# Substitutions in a minibinder against a DUF5667 domain-containing protein

The starting design is a helical minibinder of 84 residues, modelled against helices in the C-terminal part of a DUF5667 domain-containing protein from Acidobacteriota. All structures and binding effects described here are computed, not measured.

Target sequence: MPFAVRSACNALLRPGFRHAALSFFAVGVLLLPPAARAAGAADVDLAVIQQLETKALLAAPREQCFLYTELVGRMTELASRQLAMGDTDKAASTIKKISEYAERIHMGVADDSKKLKKAEILLRETDHRLNDIMHASSGDDRGMVQATLKRLQTVHTELLAVIFRH

Starting binder sequence: SIKTLREIQKDTQKLVKEVENGLPEGEAQKKLSVIKKNLAAYLIQKAKEKGEGDEDNIKKIRDAIGALNLDMVNQLVNELVAAL

Predicted structure:
């Protein structure tokens, strides 16, 4: 009982001072209810993800590796938020897509040194978040996250090999 | 003296085998830390030979290598040796 009450209080405080402060830079955001802001933020994230999906599908291979890396990073952030909100079915669906897009990352064709270094930092952050997601997952979901993390670590290592060969 | 990439590869493969044979995680992390220091030193030397030995780049090399687990170090070293 105390744990459930504490969890409910934490859920109510999750739109917290920081999220509200960031949303407040645009004047009247102070008056928005936390649920409406969370829904609006989730809708923006999905729109950005959809744009990236379309862009990556149409891009040349040299650009696809960076676009899919960004896409996987943003979707991992989304999956983390979905788990924090208790939306485990949505998180599992998002993680499945992360796995599919991770398979499309091929760093061997990349040749832009600035983009390679930025992608390394993004992959490092994404690996960390996915490891956290794995530890918060159980059963078959943990196995899927673990396999996806291993794939991203392979991609990350391929990227480092490209960076250090030059 | 700086170890060669092939020496680092040998050390890494030995550690992989030791971990497979039950080496305790604390000892494995100590050995991995030494391998990562040697790998970073090798990569920093190569960067200096190319005129890229500024402090910012040296820090980036250390940070990137420091973040790696044993399997990633093993894969990276194998790929770098294959490119020799």
């Amino acid at each position: 009982m105390p744990f459930a009450v504490r969890s409910a209080c934490n859920a109510l405080l999750r739109p917290g001072f920081r999220h509200a402060a960031l949303s407040f830079f645009a004047v009247g955001v102070l008056l928005l209810p936390p649920a409406a802001r969370a829904a609006g933020a989730a809708d923006v994230d999905l729109a950005v993800i959809q744009q990236l999906e379309t862009k990556a599908l149409l891009a040349a291979p040299r650009e696809q590796c960076f676009l899919y890396t960004e896409l996987v990073g943003r979707m991992t952030e989304l999956a983390s938020r979905q788990l924090a909100m208790g939306d485990t079915d949505k998180a599992a669906s998002t993680i499945k897509k992360i796995s599919e897009y991770a398979e499309r990352i091929h760093m061997g064709v990349a040749d832009d040194s600035k983009k390679l270094k930025k992608a390394e930092i993004l992959l490092r952050e994404t690996d960390h978040r996915l490891n956290d997601i794995m530890h918060a997952s159980s059963g078959d979901d943990r196995g899927m996250v673990q396999a996806t993390l291993k794939r991203l670590q392979t991609v990350h290592t391929e990227l480092l090999a490209v960076i250090f060969r030059h | 003296s700086i170890k060669t990439l092939r020496e680092i590869q040998k050390d890494t493969q030995k550690l992989v085998k030791e971990v497979e044979n039950g080496l305790p995680e604390g000892e494995a992390q100590k050995k991995l830390s030494v391998i990562k220091k040697n790998l970073a030193a090798y990569l920093i030397q190569k960067a200096k030979e190319k005129g890229e030995g500024d402090e910012d780049n040296i820090k980036k090399i250390r940070d990137a290598i420091g973040a790696l687990n044993l399997d990633m170090v093993n894969q990276l070293v194998n790929e770098l040796v294959a490119a020799l």

The binder's fourth helix lies along the target, with M72 against target Q153 and H156, Q75 against target T154 and T157, and L76 over target L160 and A161. Further along, binder E79 meets target A161, and binder A83 meets target R165. Binder L43, I61 and L80, from the second, third and fourth helices, gather around target F164. Binder A67 rests on target R124, the adjacent loop residue L68 reaches target L160, and binder K50 hydrogen-bonds to the backbone of target H166.

Every substitution is in the binder, and each mutant is made from, and compared with, the best design so far.

1. What does D63->L/L76->F do to the starting design? The mutant ranks far worse and is dropped. Position 63, in the third helix, only grazes target R124 with either side chain. Phenylalanine at 76 keeps leucine's contacts with target L160 and A161 and adds F164. The ring may be too bulky here, but the contacts alone do not explain the loss.

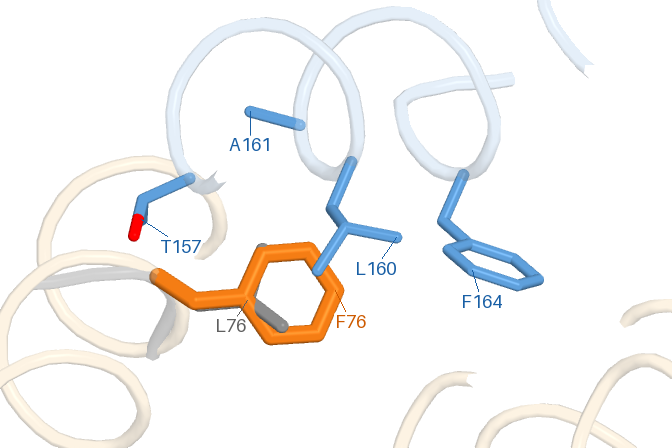
L76->F beside target T157, L160, A161 and F164, with the old side chain gray, the new one orange and the target's residues blue. The close-ups each come from a single predicted structure, whose polar contacts are dashed; the text follows the consensus of the predictions, so the two can differ.

2. How does I61->T/Q75->G fare? It ranks better and becomes the best design so far. Threonine at 61 is branched like isoleucine, though smaller and more polar, and still lies against target F164. Glycine at 75 gives up glutamine's packing on target T154 and T157, leaving only a faint touch on T157. These changes offer no clear reason for the gain, and neither substitution can be credited alone.

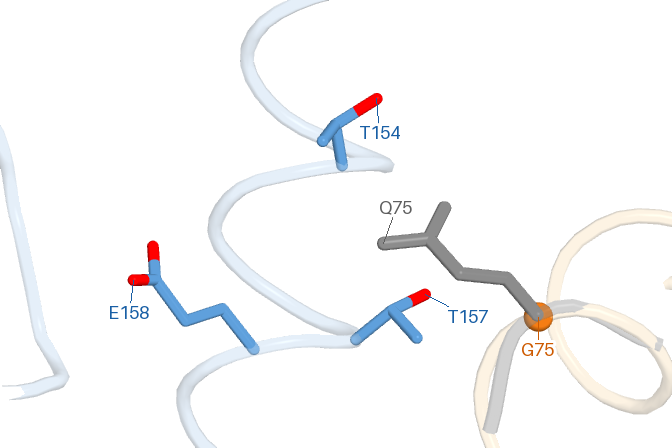
Q75->G with target T154, T157 and E158.

3. Where does K50->H/G75->T land? It ranks about the same and is not kept. Histidine loses lysine's hydrogen bond to the backbone of target H166 and hardly reaches that residue. Meanwhile, threonine at 75 settles against target T157, and binder A64 gains contact with target E120. The loss and the gains may cancel, or each may matter little.

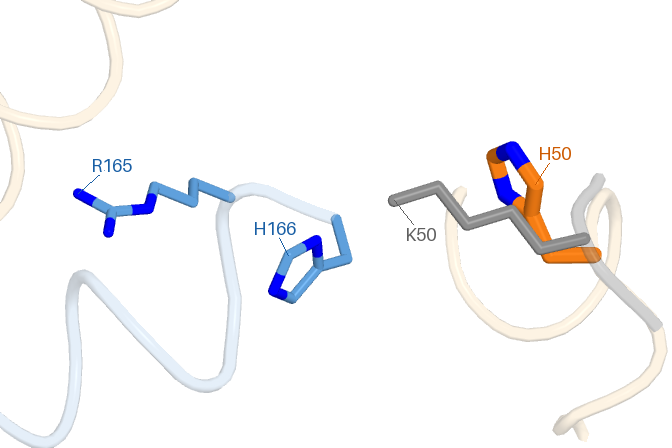
K50->H next to target R165 and H166.

4. What follows from D63->Y/L76->Y? This pair ranks far worse, and the binder can no longer be placed reliably on the target. Binder D63 has only a marginal contact with target R124 to lose, whereas L76 covers target L160 and A161. A large ring with a polar hydroxyl plausibly fits that nonpolar patch badly, although the tyrosine at 63 could contribute.

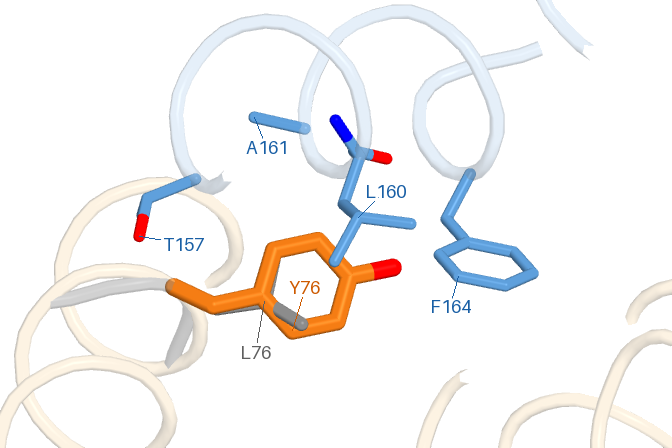
L76->Y laid onto the earlier design's pose, with target T157, L160, A161 and F164.

5. Does D63->E/A67->S change the ranking? It comes out about level, so the best design so far stands. Glutamate preserves the negative charge at 63 but, despite its length, still only brushes target R124. Serine at 67 rests on that arginine as alanine does, while binder I65 loses its contact with target F164. This part of the third helix appears to tolerate conservative substitutions.

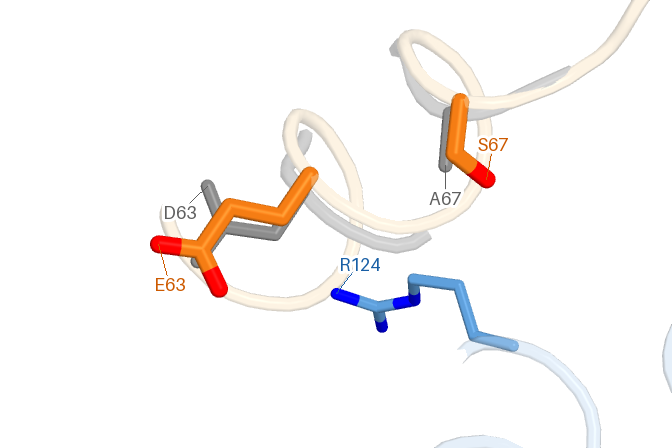
A67->S and D63->E beside target R124.

6. What is the effect of T61->I/L80->W? The mutant ranks about the same and is not carried forward. Its pose, however, is different. Binder T61 and L80 both touch target F164 beforehand; now I61 meets target L57, while W80 lies on target A59, A60 and P61 and hydrogen-bonds to the backbone of target L58. The similar rank therefore says little about whether tryptophan fits the original site.

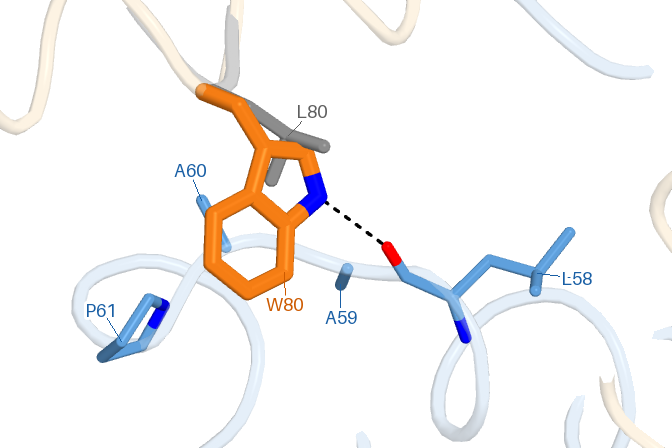
L80->W with target L58, A59, A60 and P61, the old binder laid onto the new pose.

7. How does K50->N/M72->N compare? It ranks far worse, with no dependable model of the complex. Asparagine is probably too short to repeat the hydrogen bond from K50 to target H166, and it lacks the long nonpolar surface that M72 lays against target Q153 and H156. Since mutant 3 loses the same hydrogen bond at little net cost, position 72 is the likelier cause.

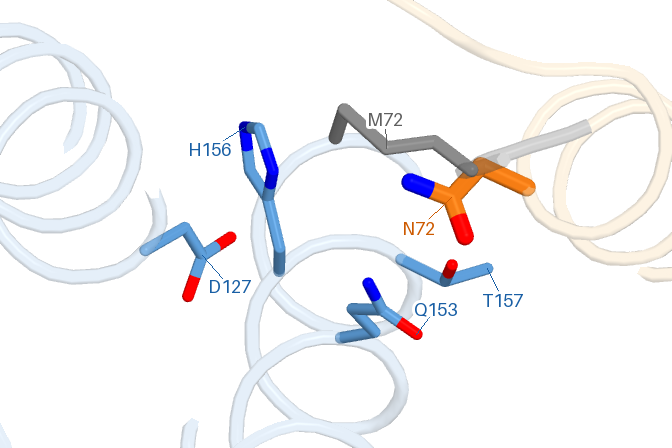
M72->N among target D127, Q153, H156 and T157.

8. What happens with E79->S/L80->N? The design ranks far worse, and its position on the target becomes uncertain. Before the change, these fourth-helix neighbours contact target A161 and F164 respectively. Asparagine is a poor replacement for leucine against an aromatic ring, and both new residues favor helices less than the old ones, so packing and helix stability may both suffer.

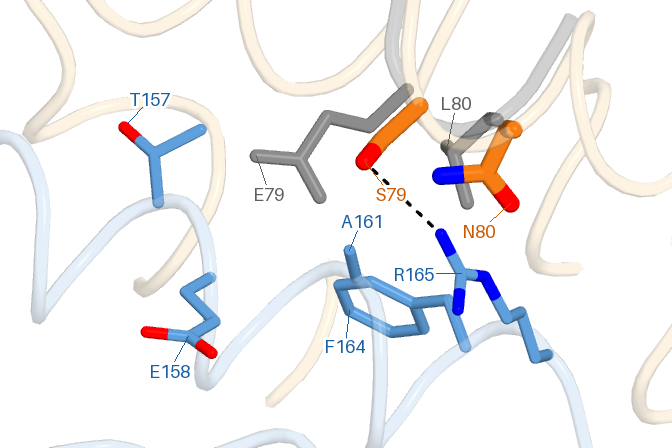
E79->S and L80->N with target T157, E158, A161, F164 and R165.

9. Does N57->R/L76->M help or hurt? It hurts, ranking far worse. In the third helix, N57 only skims target K117, and arginine puts a positive charge close to that lysine. Methionine at 76 keeps target L160 but trades A161 for F164. Binder M72 and L80 gain contacts with target T157 and A161 respectively, while binder I65 loses target F164. Charge repulsion, rearranged packing or both could be responsible.

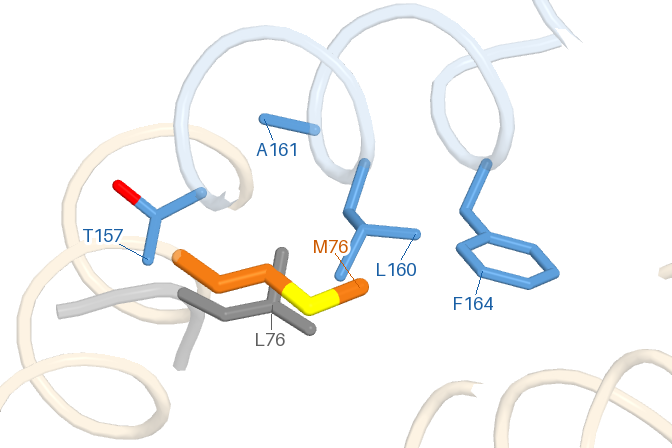
L76->M with target T157, L160, A161 and F164.

10. Where does N69->G/L76->V place? It ranks worse than the best design so far. The shorter valine touches target T157 and L160 but no longer reaches A161. In the loop, glycine loses the slight contact of N69 with target Q153, and a salt bridge from binder D71 to target K150 also disappears. A looser loop or less complete packing at 76 would each fit this result.

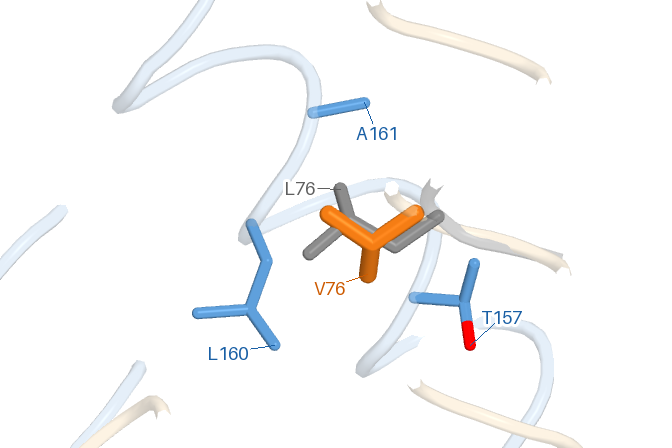
L76->V beside target T157, L160 and A161.

11. What comes of D63->R/L68->K? The mutant ranks far worse and yields no trustworthy pose. Lysine puts a charge where the loop's leucine lies against target L160, and arginine reverses the charge at 63, near target R124. Repulsion from that target arginine and the loss of a hydrophobic contact are both reasonable explanations.

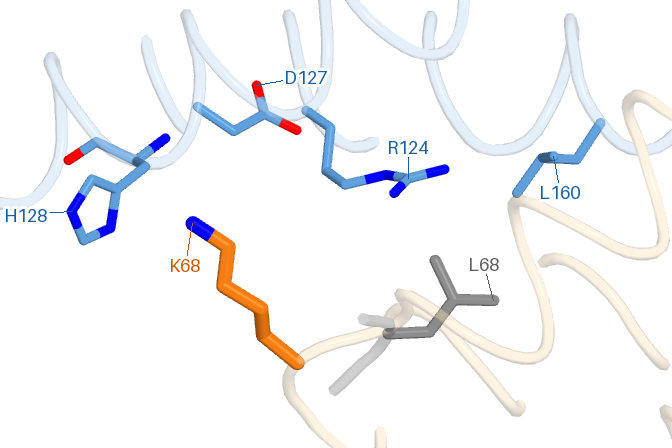
L68->K laid onto the earlier design's pose, with target R124, D127, H128 and L160.

12. How does the design respond to A64->L/M72->A? It ranks far worse. Binder A64 lightly touches target E120, R124 and L160, whereas leucine presses on target E120, L160 and F164. Alanine at 72 abandons target Q153 and H156 and scarcely reaches T157. The pose shifts, and binder A67 and D71 lose their respective contacts with target R124 and K150. Added bulk at 64 may displace the binder just as trimming 72 removes a support.

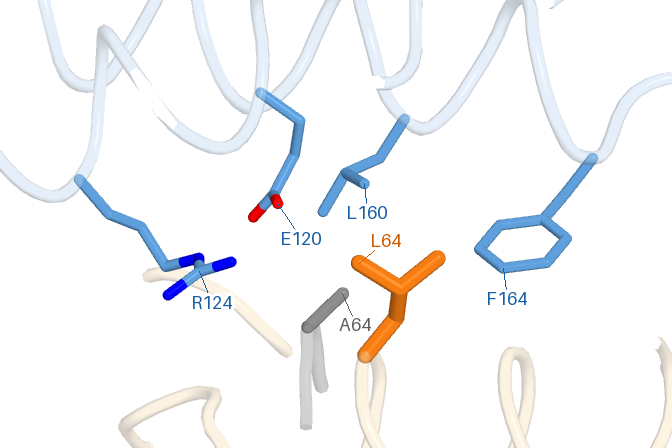
A64->L among target E120, R124, L160 and F164.

13. What about N69->Y/M72->R? This mutant ranks far worse, and the prediction settles on no clear arrangement. Both original residues lie by target Q153, N69 loosely and M72 closely, with the methionine also meeting target H156. Arginine has ample length, which suggests that position 72 needs nonpolar character as well as reach, though the bulky tyrosine in the loop may also interfere.

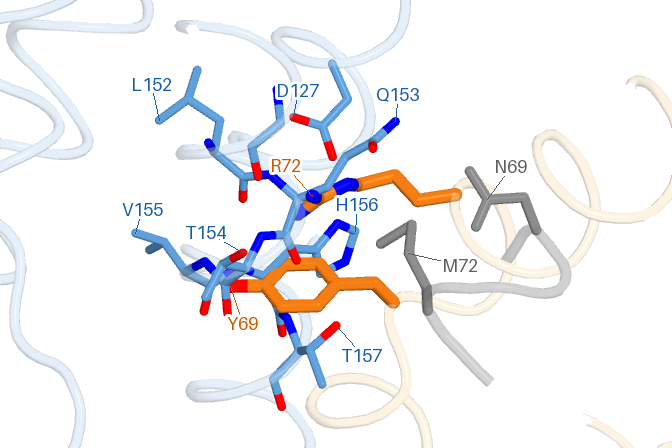
M72->R and N69->Y laid onto the earlier design's pose, with target residues including K150, Q153, H156 and T157.

14. Which way does A67->T/L68->A move the design? The pair ranks worse. Threonine at 67 maintains the contact with target R124, but alanine at 68 loses target L160 and finds no steady partner. Binder A64 gains target E120, while binder I65 loses target F164. The missing leucine is the more plausible cause, since a methyl group cannot span the same gap.

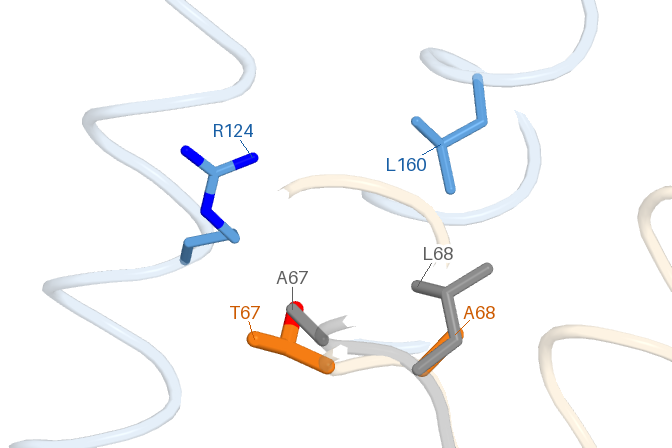
A67->T and L68->A with target R124 and L160.

15. How does L68->K/L76->Y turn out? It ranks far worse, leaving the binder without a credible placement. The two original leucines converge on target L160, and L76 also covers target A161. Putting a charge and a hydroxyl-bearing ring into this cluster probably disrupts its packing and risks burying polar groups without partners.

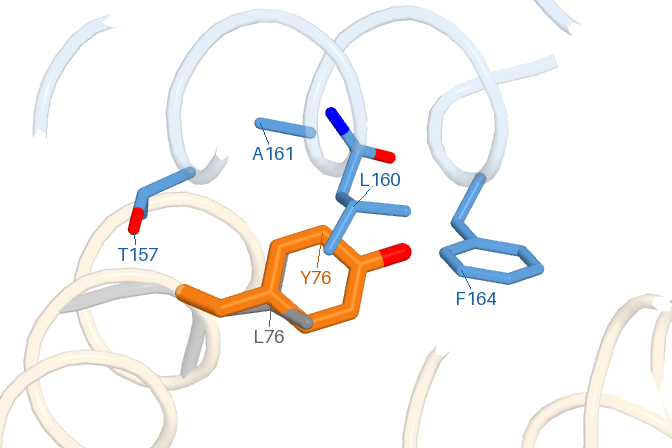
L76->Y on the earlier design's pose, beside target T157, L160, A161 and F164.

16. What does L68->V/L76->F give? Although both residues remain hydrophobic, the mutant ranks far worse, and its binding mode is unresolved. Valine shortens the loop's reach toward target L160, while phenylalanine adds a rigid ring where leucine meets target L160 and A161. Together with mutant 1, this suggests that shape matters here as well as hydrophobicity.

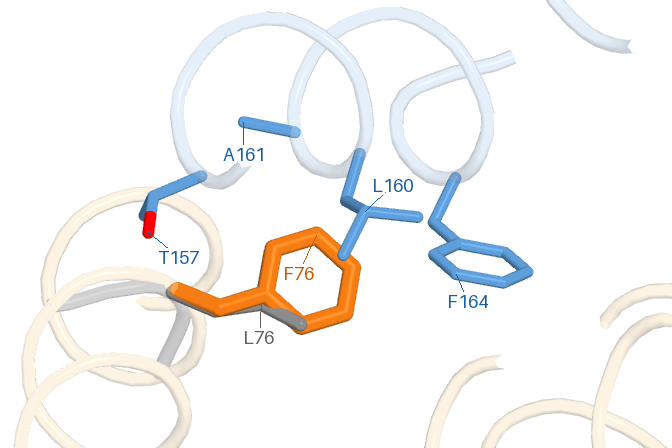
L76->F laid onto the earlier design's pose, with target T157, L160, A161 and F164.

17. Where does E79->D/L80->A stand? It ranks far worse, and no reliable pose emerges. Aspartate keeps the charge at 79 but has less reach toward target A161, and alanine removes most of the side chain that meets target F164. As in mutant 8, lost packing at this end of the fourth helix is a likely cause, but the two positions cannot be separated.

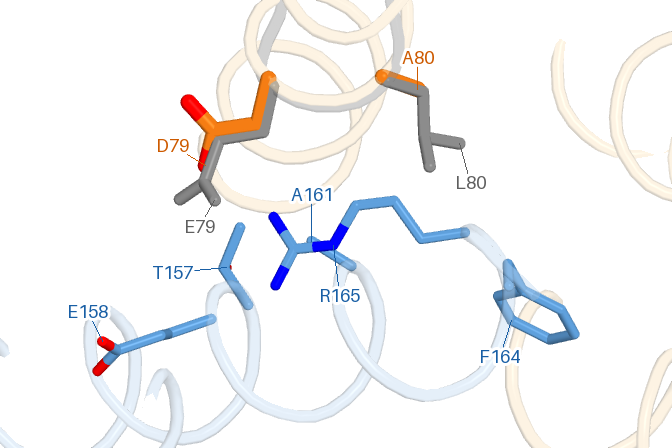
E79->D and L80->A laid onto the earlier design's pose, with target T157, E158, A161, F164 and R165.

18. What results from K60->W/E79->M? The mutant ranks better, and both substitutions are kept. In the third helix, K60 has no lasting contact with the target; tryptophan lies against target K117, E120, I121, L160, I163 and F164 and hydrogen-bonds to E120. Methionine at 79 retains target A161 and adds T157 and E158. The large ring plausibly fills unused space between target helices, while methionine adds packing and removes a negative charge near target E158. Either or both may account for the gain.

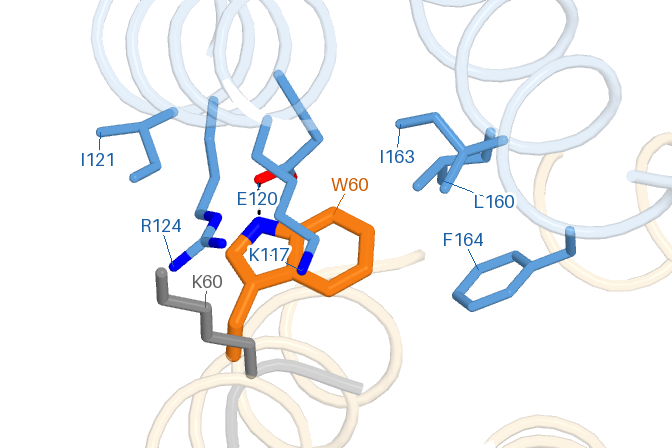
K60->W among target K117, E120, I121, R124, L160, I163 and F164.

The best design overall is mutant 18, which carries K60->W/I61->T/Q75->G/E79->M. It ranks far better than the starting design, and its interface is predicted with confidence.

Final binder sequence: SIKTLREIQKDTQKLVKEVENGLPEGEAQKKLSVIKKNLAAYLIQKAKEKGEGDEDNIKWTRDAIGALNLDMVNGLVNMLVAAL

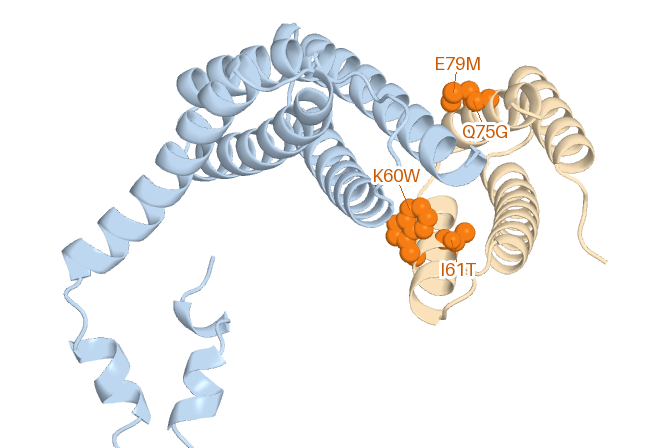
The whole final complex, with the target pale blue, the binder pale orange and the side chains that differ from the start as orange spheres.

The predictions favor a binder that covers the nonpolar patch at target L160, A161 and F164 with closely fitted side chains. Leucines at binder 68, 76 and 80 appear to carry this core, supported by L43, T61 and I65, with a long nonpolar M72 against target Q153 and H156. The best-ranked design extends the interface with a large aromatic residue at 60, able to hydrogen-bond to target E120, together with methionine at 79. Binder positions 50 and 75 seem more forgiving, as do 63 and 67 when changed conservatively.

Because the substitutions come in pairs, each positional preference is an inference. With that caution, the predictions argue against replacing binder L76, even with another hydrophobic residue, against shortening or charging 68 and 72, and against shrinking 79 and 80 together. They also suggest keeping new positive charges away from target K117 and R124.